Designing a nanobody for an acidic helical face of a bacterial globin

How does a protein grip a surface that mixes acid with grease? Carboxylates give up their water reluctantly unless offered a charge or a hydrogen bond in return, while neighboring leucines and methionines call for close nonpolar packing. That is the problem posed by this largely helical site on a globin from an Alphaproteobacteria bacterium.

Target sequence: MTIMSVQGENILESLELVSEAQGDLTEPVYAILFDAHPELEPLFALDTDGGVRGSMLQYALECIMDYIGDRTLVTNFVSSSRYVHHGYGVPEHDFDDFFVAIKQCCQATLGARWTDAMDAEWQAMLKDLSNMKGI

Starting nanobody: EVQLVESGGGLVQAGGSLRLSCAASGSISSFRRSGWYRQAPGKQRVVVASITDDGRTDYSNSVKGRFTISRDNAKNTVYLQMNSLKPEDTAVYYCWLLGGFGVFYWGQGTQVTVSS

Folding the sequences together gives this model.
């Protein structure tokens, strides 16, 4: 099987289209995350104003933008983001589920506008991000 | 809600310079990431440069050493200084900001045309 080279153009397009359709992704991403992983929801019981949830999503979106850019230091940034989320009480392996929830949110938002090229690029990126660990 | 307006594009001869501006309608001090991408007709979207709120920059290999991204929070503006322009830099240039939480803001684009 040939490994697809991730150029990021379809990920970038999907984010532009989702921004037009949805705006703030926080509520729909966390709805997807908690539906798939209900054991995570109690970790946010004290996040009554949504600040922790918002910050965690912003870090994940930053990881995505670094990935589709130069990628020179994305491994270190992903590792730092995992550490910050662990400080909020989210186990490090569950941070990868967060990227899955973001992809699923984009797919659900775009519906028929979600393409096979978008799906393939997102899937390849998620695989790469899941393999990025700090030392 | 933040709206972005790009400016500074135009026609320039190869070897010339342009400075693009991306003016935001509100404060950008809380935006940790911002950047530029470009798209030439019939070509894929390509990330050009990004900058963090603490000044860390990243560039695509095709523009390293020629382009410089910067931001000025007091003016709510992100800049792209483009030097040593080549015909292959011809594209529509778009700015973006990653705002607080899960909100992206995208510009409408400014045309850069580099003649040989």
């Amino acid at each position: 099987m040939t490994i697809m080279s991730v150029q990021g153009e379809n990920i970038l397009e999907s984010l532009e289209l989702v921004s037009e359709a949805q705006g703030d992704l926080t509520e729909p991403v966390y709805a997807i995350l908690f539906d798939a992983h209900p054991e995570l929801e109690p970790l946010f019981a004290l996040d009554t104003d949504g600040g922790v949830r918002g910050s965690m999503l912003q870090y994940a979106l930053e990881c995505i933008m670094d990935y589709i850019g130069d990628r020179t230091l994305v491994t270190n940034f992903v590792s730092s983001s995992r550490y910050v989320h662990h400080g909020y009480g989210v186990p490090e392996h569950d941070f990868d589920d967060f990227f899955v929830a973001i992809k699923q949110c984009c797919q659900a938002t775009l519906g028929a506008r979600w393409t096979d090229a978008m799906d393939a690029e997102w899937q390849a990126m998620l695989k790469d991000l899941s393999n990025m660990k700090g030392i | 809600e933040v709206q972005l307006v790009e400016s500074g594009g135009g026609l320039v001869q190869a070897g010339g310079s342009l400075r693009l501006s991306c003016a935001a309608s509100g404060s950008i001090s809380s935006f940790r990431r911002s950047g530029w991408y470009r798209q030439a007709p019939g070509k894929q979207r390509v990330v050009v440069a990004s900058i963090t709120d603490d000044g860390r920059t990243d560039y695509s290999n095709s523009v390293k050493g020629r382009f410089t991204i910067s931001r000025d929070n007091a003016k709510n503006t992100v800049y792209l200084q483009m030097n040593s322009l080549k015909p292959e830099d011809t594209a529509v240039y778009y700015c973006w900001l990653l705002g607080g939480f899960g909100v992206f803001y995208w510009g409408q684009g400014t045309q850069v045309t580099v003649s040989s």

Residues are numbered sequentially along each chain, not by an antibody scheme. The structures here are modeled, so every effect on binding is a prediction rather than a measurement. Each mutant is compared with the reference, the best design up to that point.

What happens with Ser50Val/Phe101Gln? The nanobody's Ser50, in CDR2, has no steady contact, and Phe101, in CDR3, rests on the target's Gly54. The mutant is favored by the calculation and becomes the reference. Val50 grazes the target's Gly69, while Gln101 stays against Gly54 and adds a backbone-mediated hydrogen bond to the target's Gln58. That bond may outweigh one lost between the nanobody's Gly102 and the target's Leu25, though either substitution could be responsible.

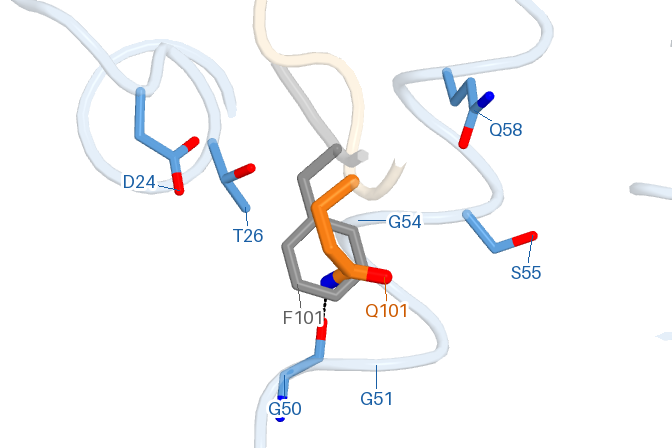
Phe101Gln near target Gly54 and Gln58, with the old side chain gray, the new one orange and target residues blue. Each close-up shows one of several predicted models, with close polar atoms joined by dashes; the description keeps to bonds found in a majority of the models.

How does Thr52Ile/Phe104Gly fare? Thr52, in CDR2, only brushes the target's Asp66, whereas Phe104, in CDR3, lies against its Leu15, Leu61 and Met65. Predicted binding is far weaker, and the reference stands. No reliable pose emerges. Removing the ring probably leaves that hydrophobic patch unfilled, although Ile52 may contribute.

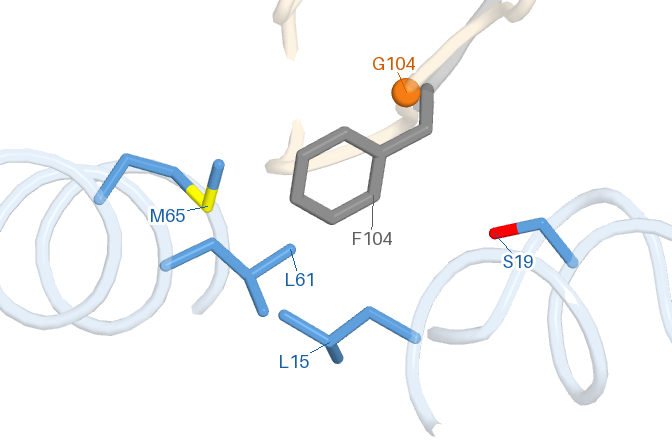
Phe104Gly, laid onto the earlier design's pose, near target Leu15, Leu61 and Met65.

What about Arg32Gln/Gly99Lys? Arg32, in CDR1, contacts the target's Gln58 and Tyr59 and forms a salt bridge with Glu62; the backbone of Gly99, in CDR3, hydrogen-bonds to Gln58. This mutant is expected to be a weaker binder and is set aside. Gln32 still touches Gln58 and Glu62 but cannot pair charges, and Lys99 loses the hydrogen bond. The nanobody's Arg33 picks up a salt bridge to Glu62, apparently without making up the difference.

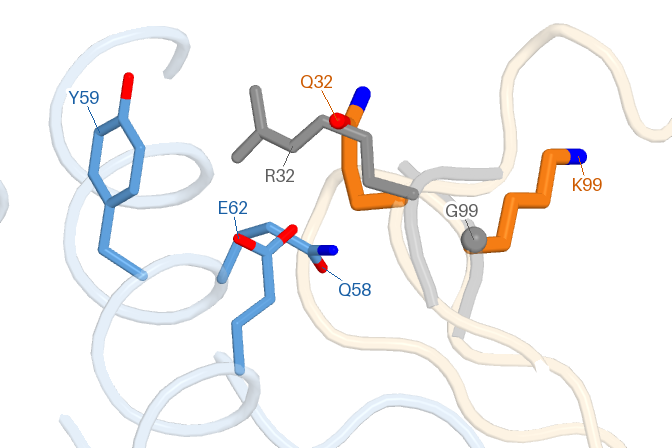
Arg32Gln/Gly99Lys beside target Gln58, Tyr59 and Glu62.

Where does Asp58Tyr/Leu98Gly lead? The nanobody's Asp58, in CDR2, sits against the like-charged target Asp70, and Leu98, in CDR3, contacts the target's Leu61 and Glu62. The pair is predicted to be severely damaging and is dropped. The model cannot place the mutant with confidence. Any relief of charge repulsion may be swamped by the loss of leucine packing, or the tyrosine itself may fit poorly.

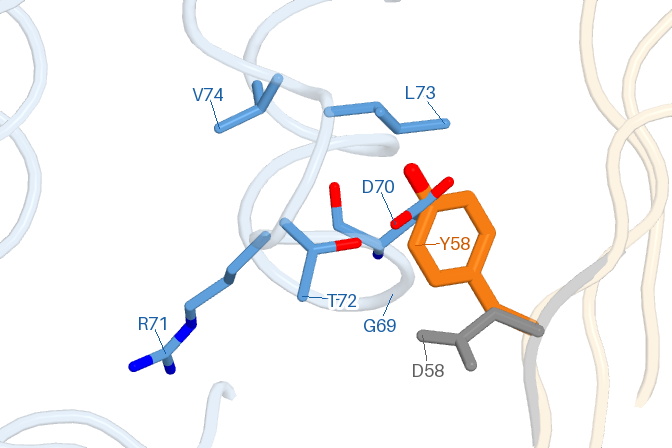
Asp58Tyr, laid onto the earlier design's pose, near target Gly69, Asp70 and Leu73.

And Leu98Tyr/Gly99Tyr? These replace the leucine on the target's Leu61 and Glu62 and the glycine bonded to its Gln58. The calculation strongly disfavors the mutant, so the reference is unchanged. There is no dependable pose to inspect, but adjacent aromatic rings could crowd the helix or reshape CDR3.

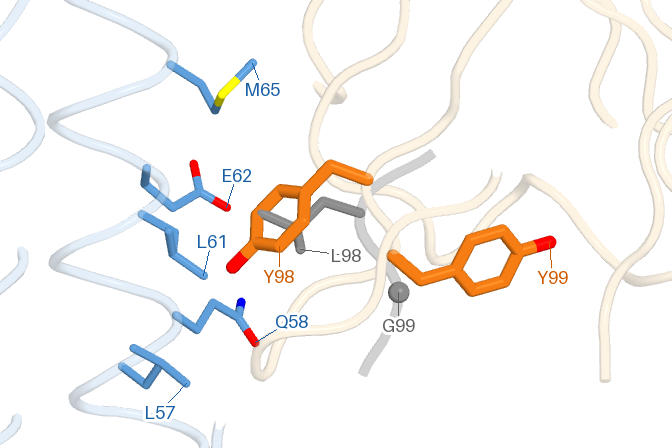
Leu98Tyr/Gly99Tyr near target Gln58, Leu61 and Glu62.

What does Gly99Thr/Gln101Lys do? Both original residues make backbone-mediated hydrogen bonds to the target's Gln58, and Gln101 also leans on Gly54. Predicted binding is weaker, and neither substitution is kept. Thr99 preserves its bond, but Lys101 merely skims the target's Asp24, Thr26 and Gln58. The contacts lost at 101 are the likelier cost, and a positive charge near an acid does not guarantee a salt bridge.

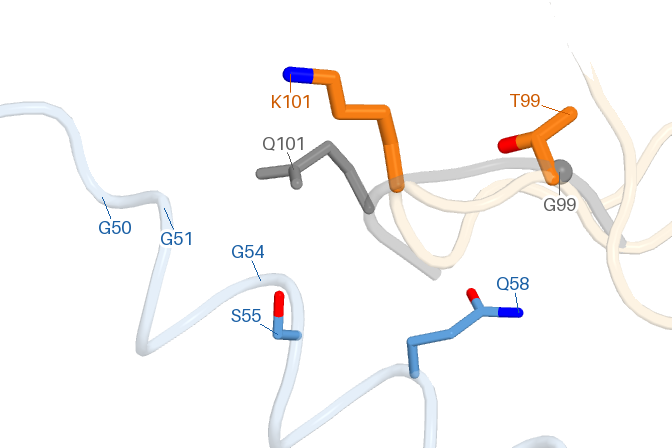
Gly99Thr/Gln101Lys near target Gly54, Ser55 and Gln58.

What should we expect of Leu98Glu/Phe104Trp? Both original side chains meet the target's Leu61, with Leu98 also on Glu62 and Phe104 on Leu15 and Met65. The mutant is expected to be a much weaker binder and is discarded. Its pose is uncertain. Glutamate would bring a negative charge beside the target's Glu62, and tryptophan may not fit where phenylalanine does; either could suffice.

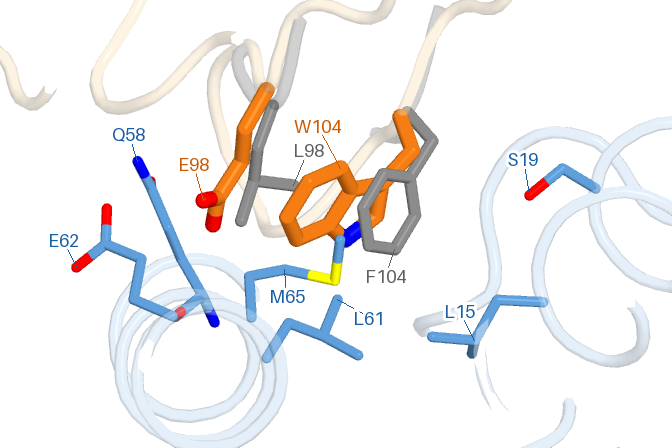
Leu98Glu/Phe104Trp, laid onto the earlier design's pose, near target Leu15, Leu61, Glu62 and Met65.

How about Arg56His/Gly102Arg? Arg56, in CDR2, lightly touches the target's Asp66 and Leu73, and Gly102, in CDR3, makes glancing contact with its Gly54, Gln58 and Leu61. The pair is predicted to be advantageous, and this mutant becomes the reference. His56 settles against Leu73. Arg102 lies along the target's Gly54, Leu57, Gln58 and Leu61, makes a backbone-mediated hydrogen bond to Gln58, and forms a salt bridge with Asp24. Arginine plausibly suits this spot because its hydrocarbon stem covers nonpolar surface while its tip reaches an acid, though His56 may share the credit.

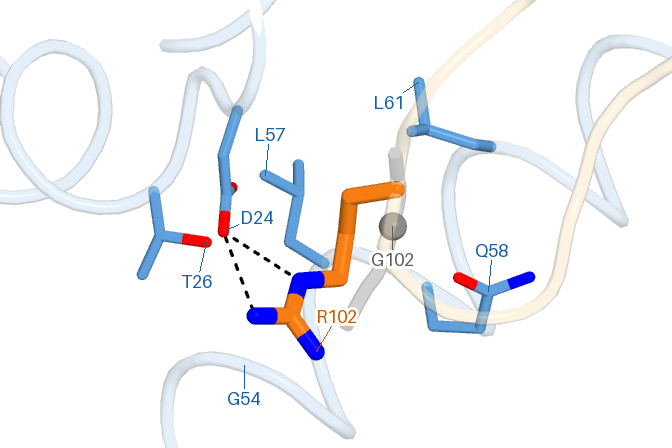
Gly102Arg among target Asp24, Gly54, Leu57, Gln58 and Leu61.

What comes of Val50Leu/Thr52Tyr? In the reference, Val50 now rests on the target's Gly69, and Thr52 is still at the fringe of Asp66. Predicted binding is much weaker, so the reference holds. Tyr52 reaches the target's Leu73, but Leu50 leaves Gly69 and only grazes Met65 and Asp66. The nanobody's framework Val47 also loses its hold on the target's Glu9, suggesting that the mutant sits differently on the helices.

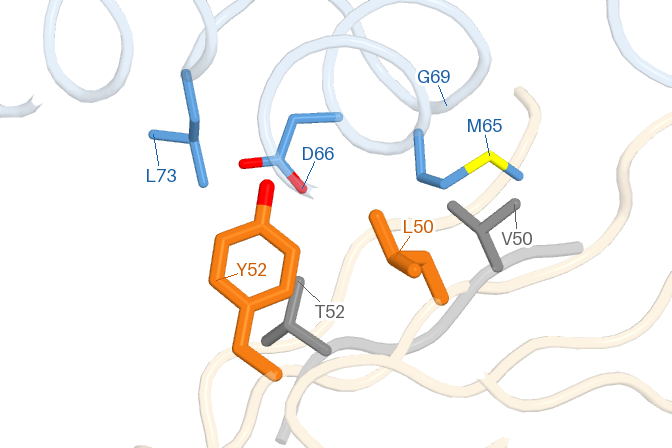
Val50Leu/Thr52Tyr near target Met65, Asp66, Gly69 and Leu73.

What of the conservative pair Asp58Asn/Arg102Lys? The nanobody's Asp58 lies against the target's Gly69 and Asp70, while Arg102 stretches from its Leu61 to the salt bridge with Asp24. This mutant is strongly disfavored by the calculation and is not carried forward. No trustworthy pose is found. Lysine lacks arginine's flat, hydrogen-bonding head, but earlier designs dock with only glycine here, so lost contacts do not fully explain the result. Asn58 may also matter.

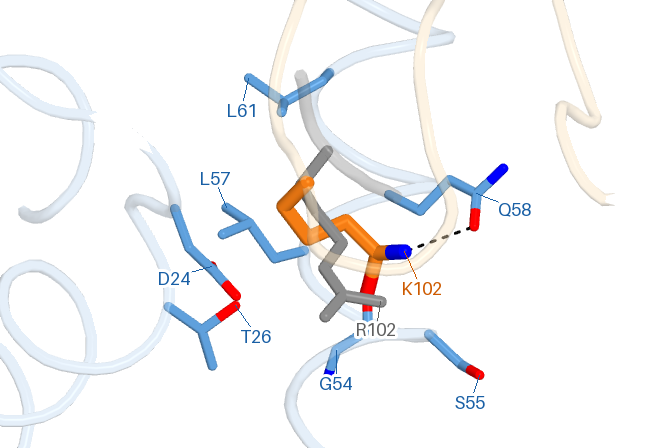
Arg102Lys near target Asp24, Leu57, Gln58 and Leu61.

How does Leu98Phe/Arg102Leu compare? Leu98 contacts the target's Leu61 and Glu62, and Arg102 covers the neighboring surface while pairing with Asp24. The mutant is expected to bind far more weakly and is left behind. Again the model settles on no pose. Leucine cannot pair with Asp24, and phenylalanine may be the wrong shape at 98, where glycine, tyrosine and glutamate also accompanied an uncertain pose.

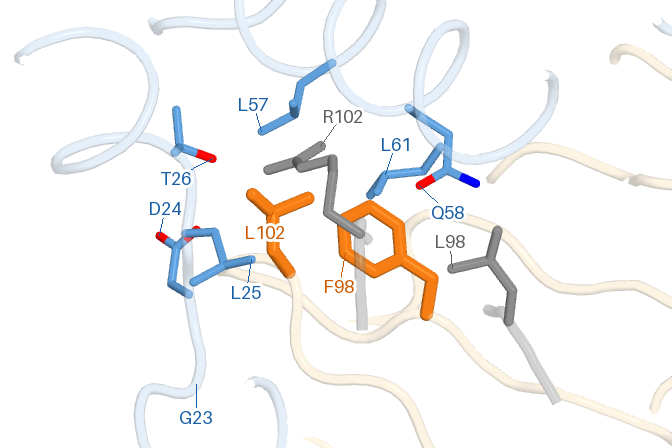
Leu98Phe/Arg102Leu near target Asp24, Leu57, Gln58 and Leu61.

What follows from Arg33Lys/Val50Gly? Arg33, in CDR1, lies on the target's Glu62 and Met65 and forms a salt bridge with Asp66; Val50 covers Gly69. The calculation disfavors the mutant, and the reference stays. Lys33 touches Met65 and Asp66 without the salt bridge, and Gly50 has no lasting contact. Lysine's shorter reach and the gap over Gly69 probably both cost something.

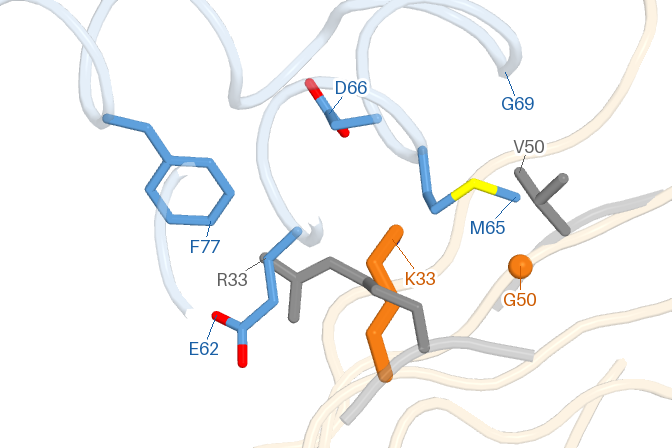
Arg33Lys/Val50Gly beside target Glu62, Met65, Asp66 and Gly69.

And if those positions become Arg33Leu/Val50Ser? The starting contacts are the same, with arginine on the target's Glu62, Met65 and Asp66 and valine on Gly69. These substitutions are predicted to be highly damaging and are not retained. Leu33 keeps Glu62 and Met65 but loses Asp66, and Ser50 has no steady partner. The drop exceeds that of the lysine mutant, hinting that positive charge matters among these acids, although position 50 differs too.

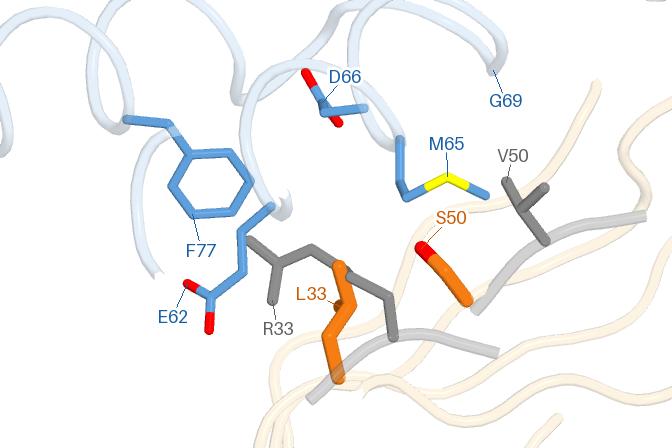
Arg33Leu/Val50Ser beside target Glu62, Met65, Asp66 and Gly69.

What does Val50Tyr/Gly100Asn bring? Val50 sits on the target's Gly69, and Gly100, in CDR3, scarcely meets its Gln58. The mutant is expected to be a stronger binder and becomes the reference. Tyr50 spreads over the target's Met65, Asp66, Gly69 and Asp70, hydrogen-bonding to Asp66 and to the backbone of Met65 and Asp66. Asn100 remains peripheral, so tyrosine is the likelier contributor. Its ring can lie close where the target's glycine leaves room, and its hydroxyl offers bonds that leucine could not.

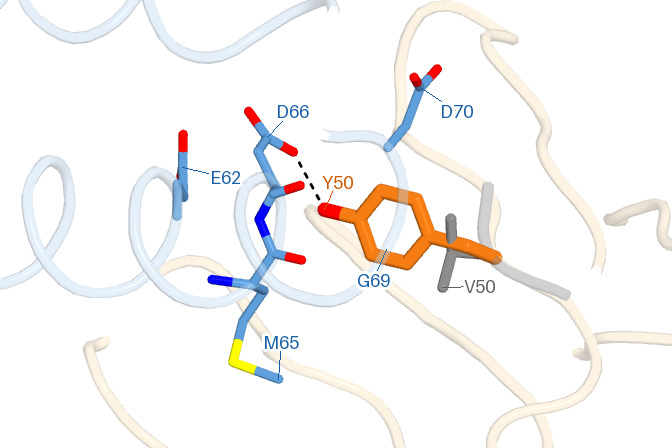
Val50Tyr against target Met65, Asp66, Gly69 and Asp70.

What happens with Tyr50Asn/Gly99Leu? Tyr50 packs and hydrogen-bonds along the target from Met65 to Asp70, and Gly99 bonds through its backbone to Gln58. Predicted binding is far weaker, and the reference is retained. Leu99 keeps the backbone bond, but Asn50 only brushes Met65 and Gly69, and the nanobody's Arg33 loses its salt bridge to the target's Glu62. Polarity without the ring's reach seems insufficient, though Leu99 could also strain the loop.

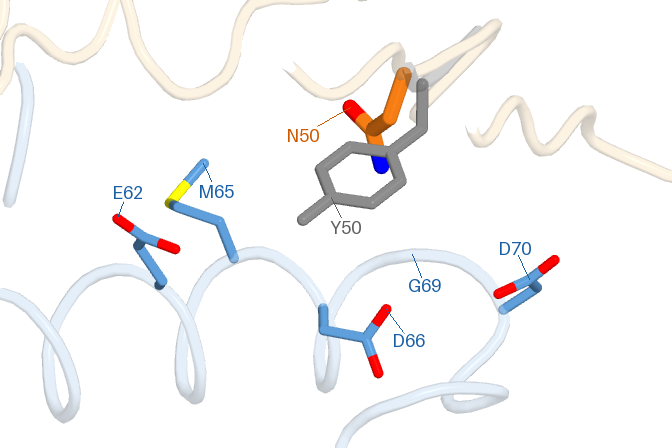
Tyr50Asn near target Met65, Asp66, Gly69 and Asp70.

The best design overall is therefore the Val50Tyr/Gly100Asn mutant, which differs from the start by Ser50Tyr/Arg56His/Gly100Asn/Phe101Gln/Gly102Arg. Its predicted binding is far stronger than that of the starting nanobody, and its interface is modeled with confidence.

Final nanobody: EVQLVESGGGLVQAGGSLRLSCAASGSISSFRRSGWYRQAPGKQRVVVAYITDDGHTDYSNSVKGRFTISRDNAKNTVYLQMNSLKPEDTAVYYCWLLGNQRVFYWGQGTQVTVSS

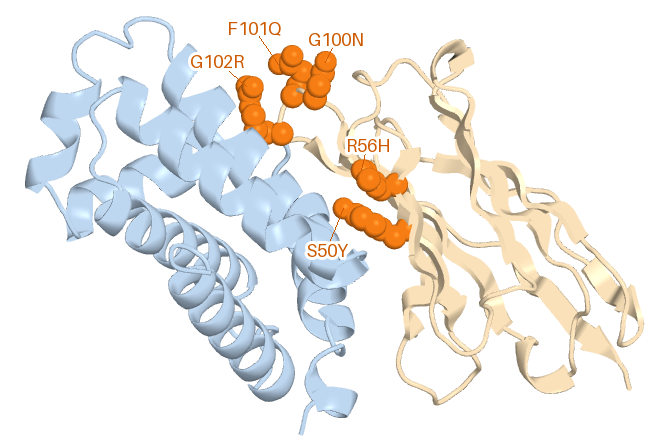
The whole final complex, with the target pale blue, the nanobody pale orange and side chains that differ from the start as orange spheres.

So what does this target want? The predictions favor a closely fitted hydrophobic center, with the nanobody's Leu98 and Phe104 on the target's Leu15, Leu61 and Met65. Around it they favor arginines, at 32 and 33 for the target's Glu62 and Asp66 and at 102 for Asp24. Position 50 does best with tyrosine, which both packs and hydrogen-bonds, while Gly99 offers its backbone to the target's Gln58. The nanobody's Tyr37, Arg45, Trp96 and Trp106 cover the helix bearing the target's Leu12 and Glu16, though they were never varied.

The predictions argue against resizing the residues at 98 and 104, trading those arginines for lysine or neutral side chains, and adding bulk at 52 or 99. Even the mutants that remove the like-charged Asp58 from the nanobody show no predicted gain. Because every substitution came with a partner, these preferences remain inferences from pairs.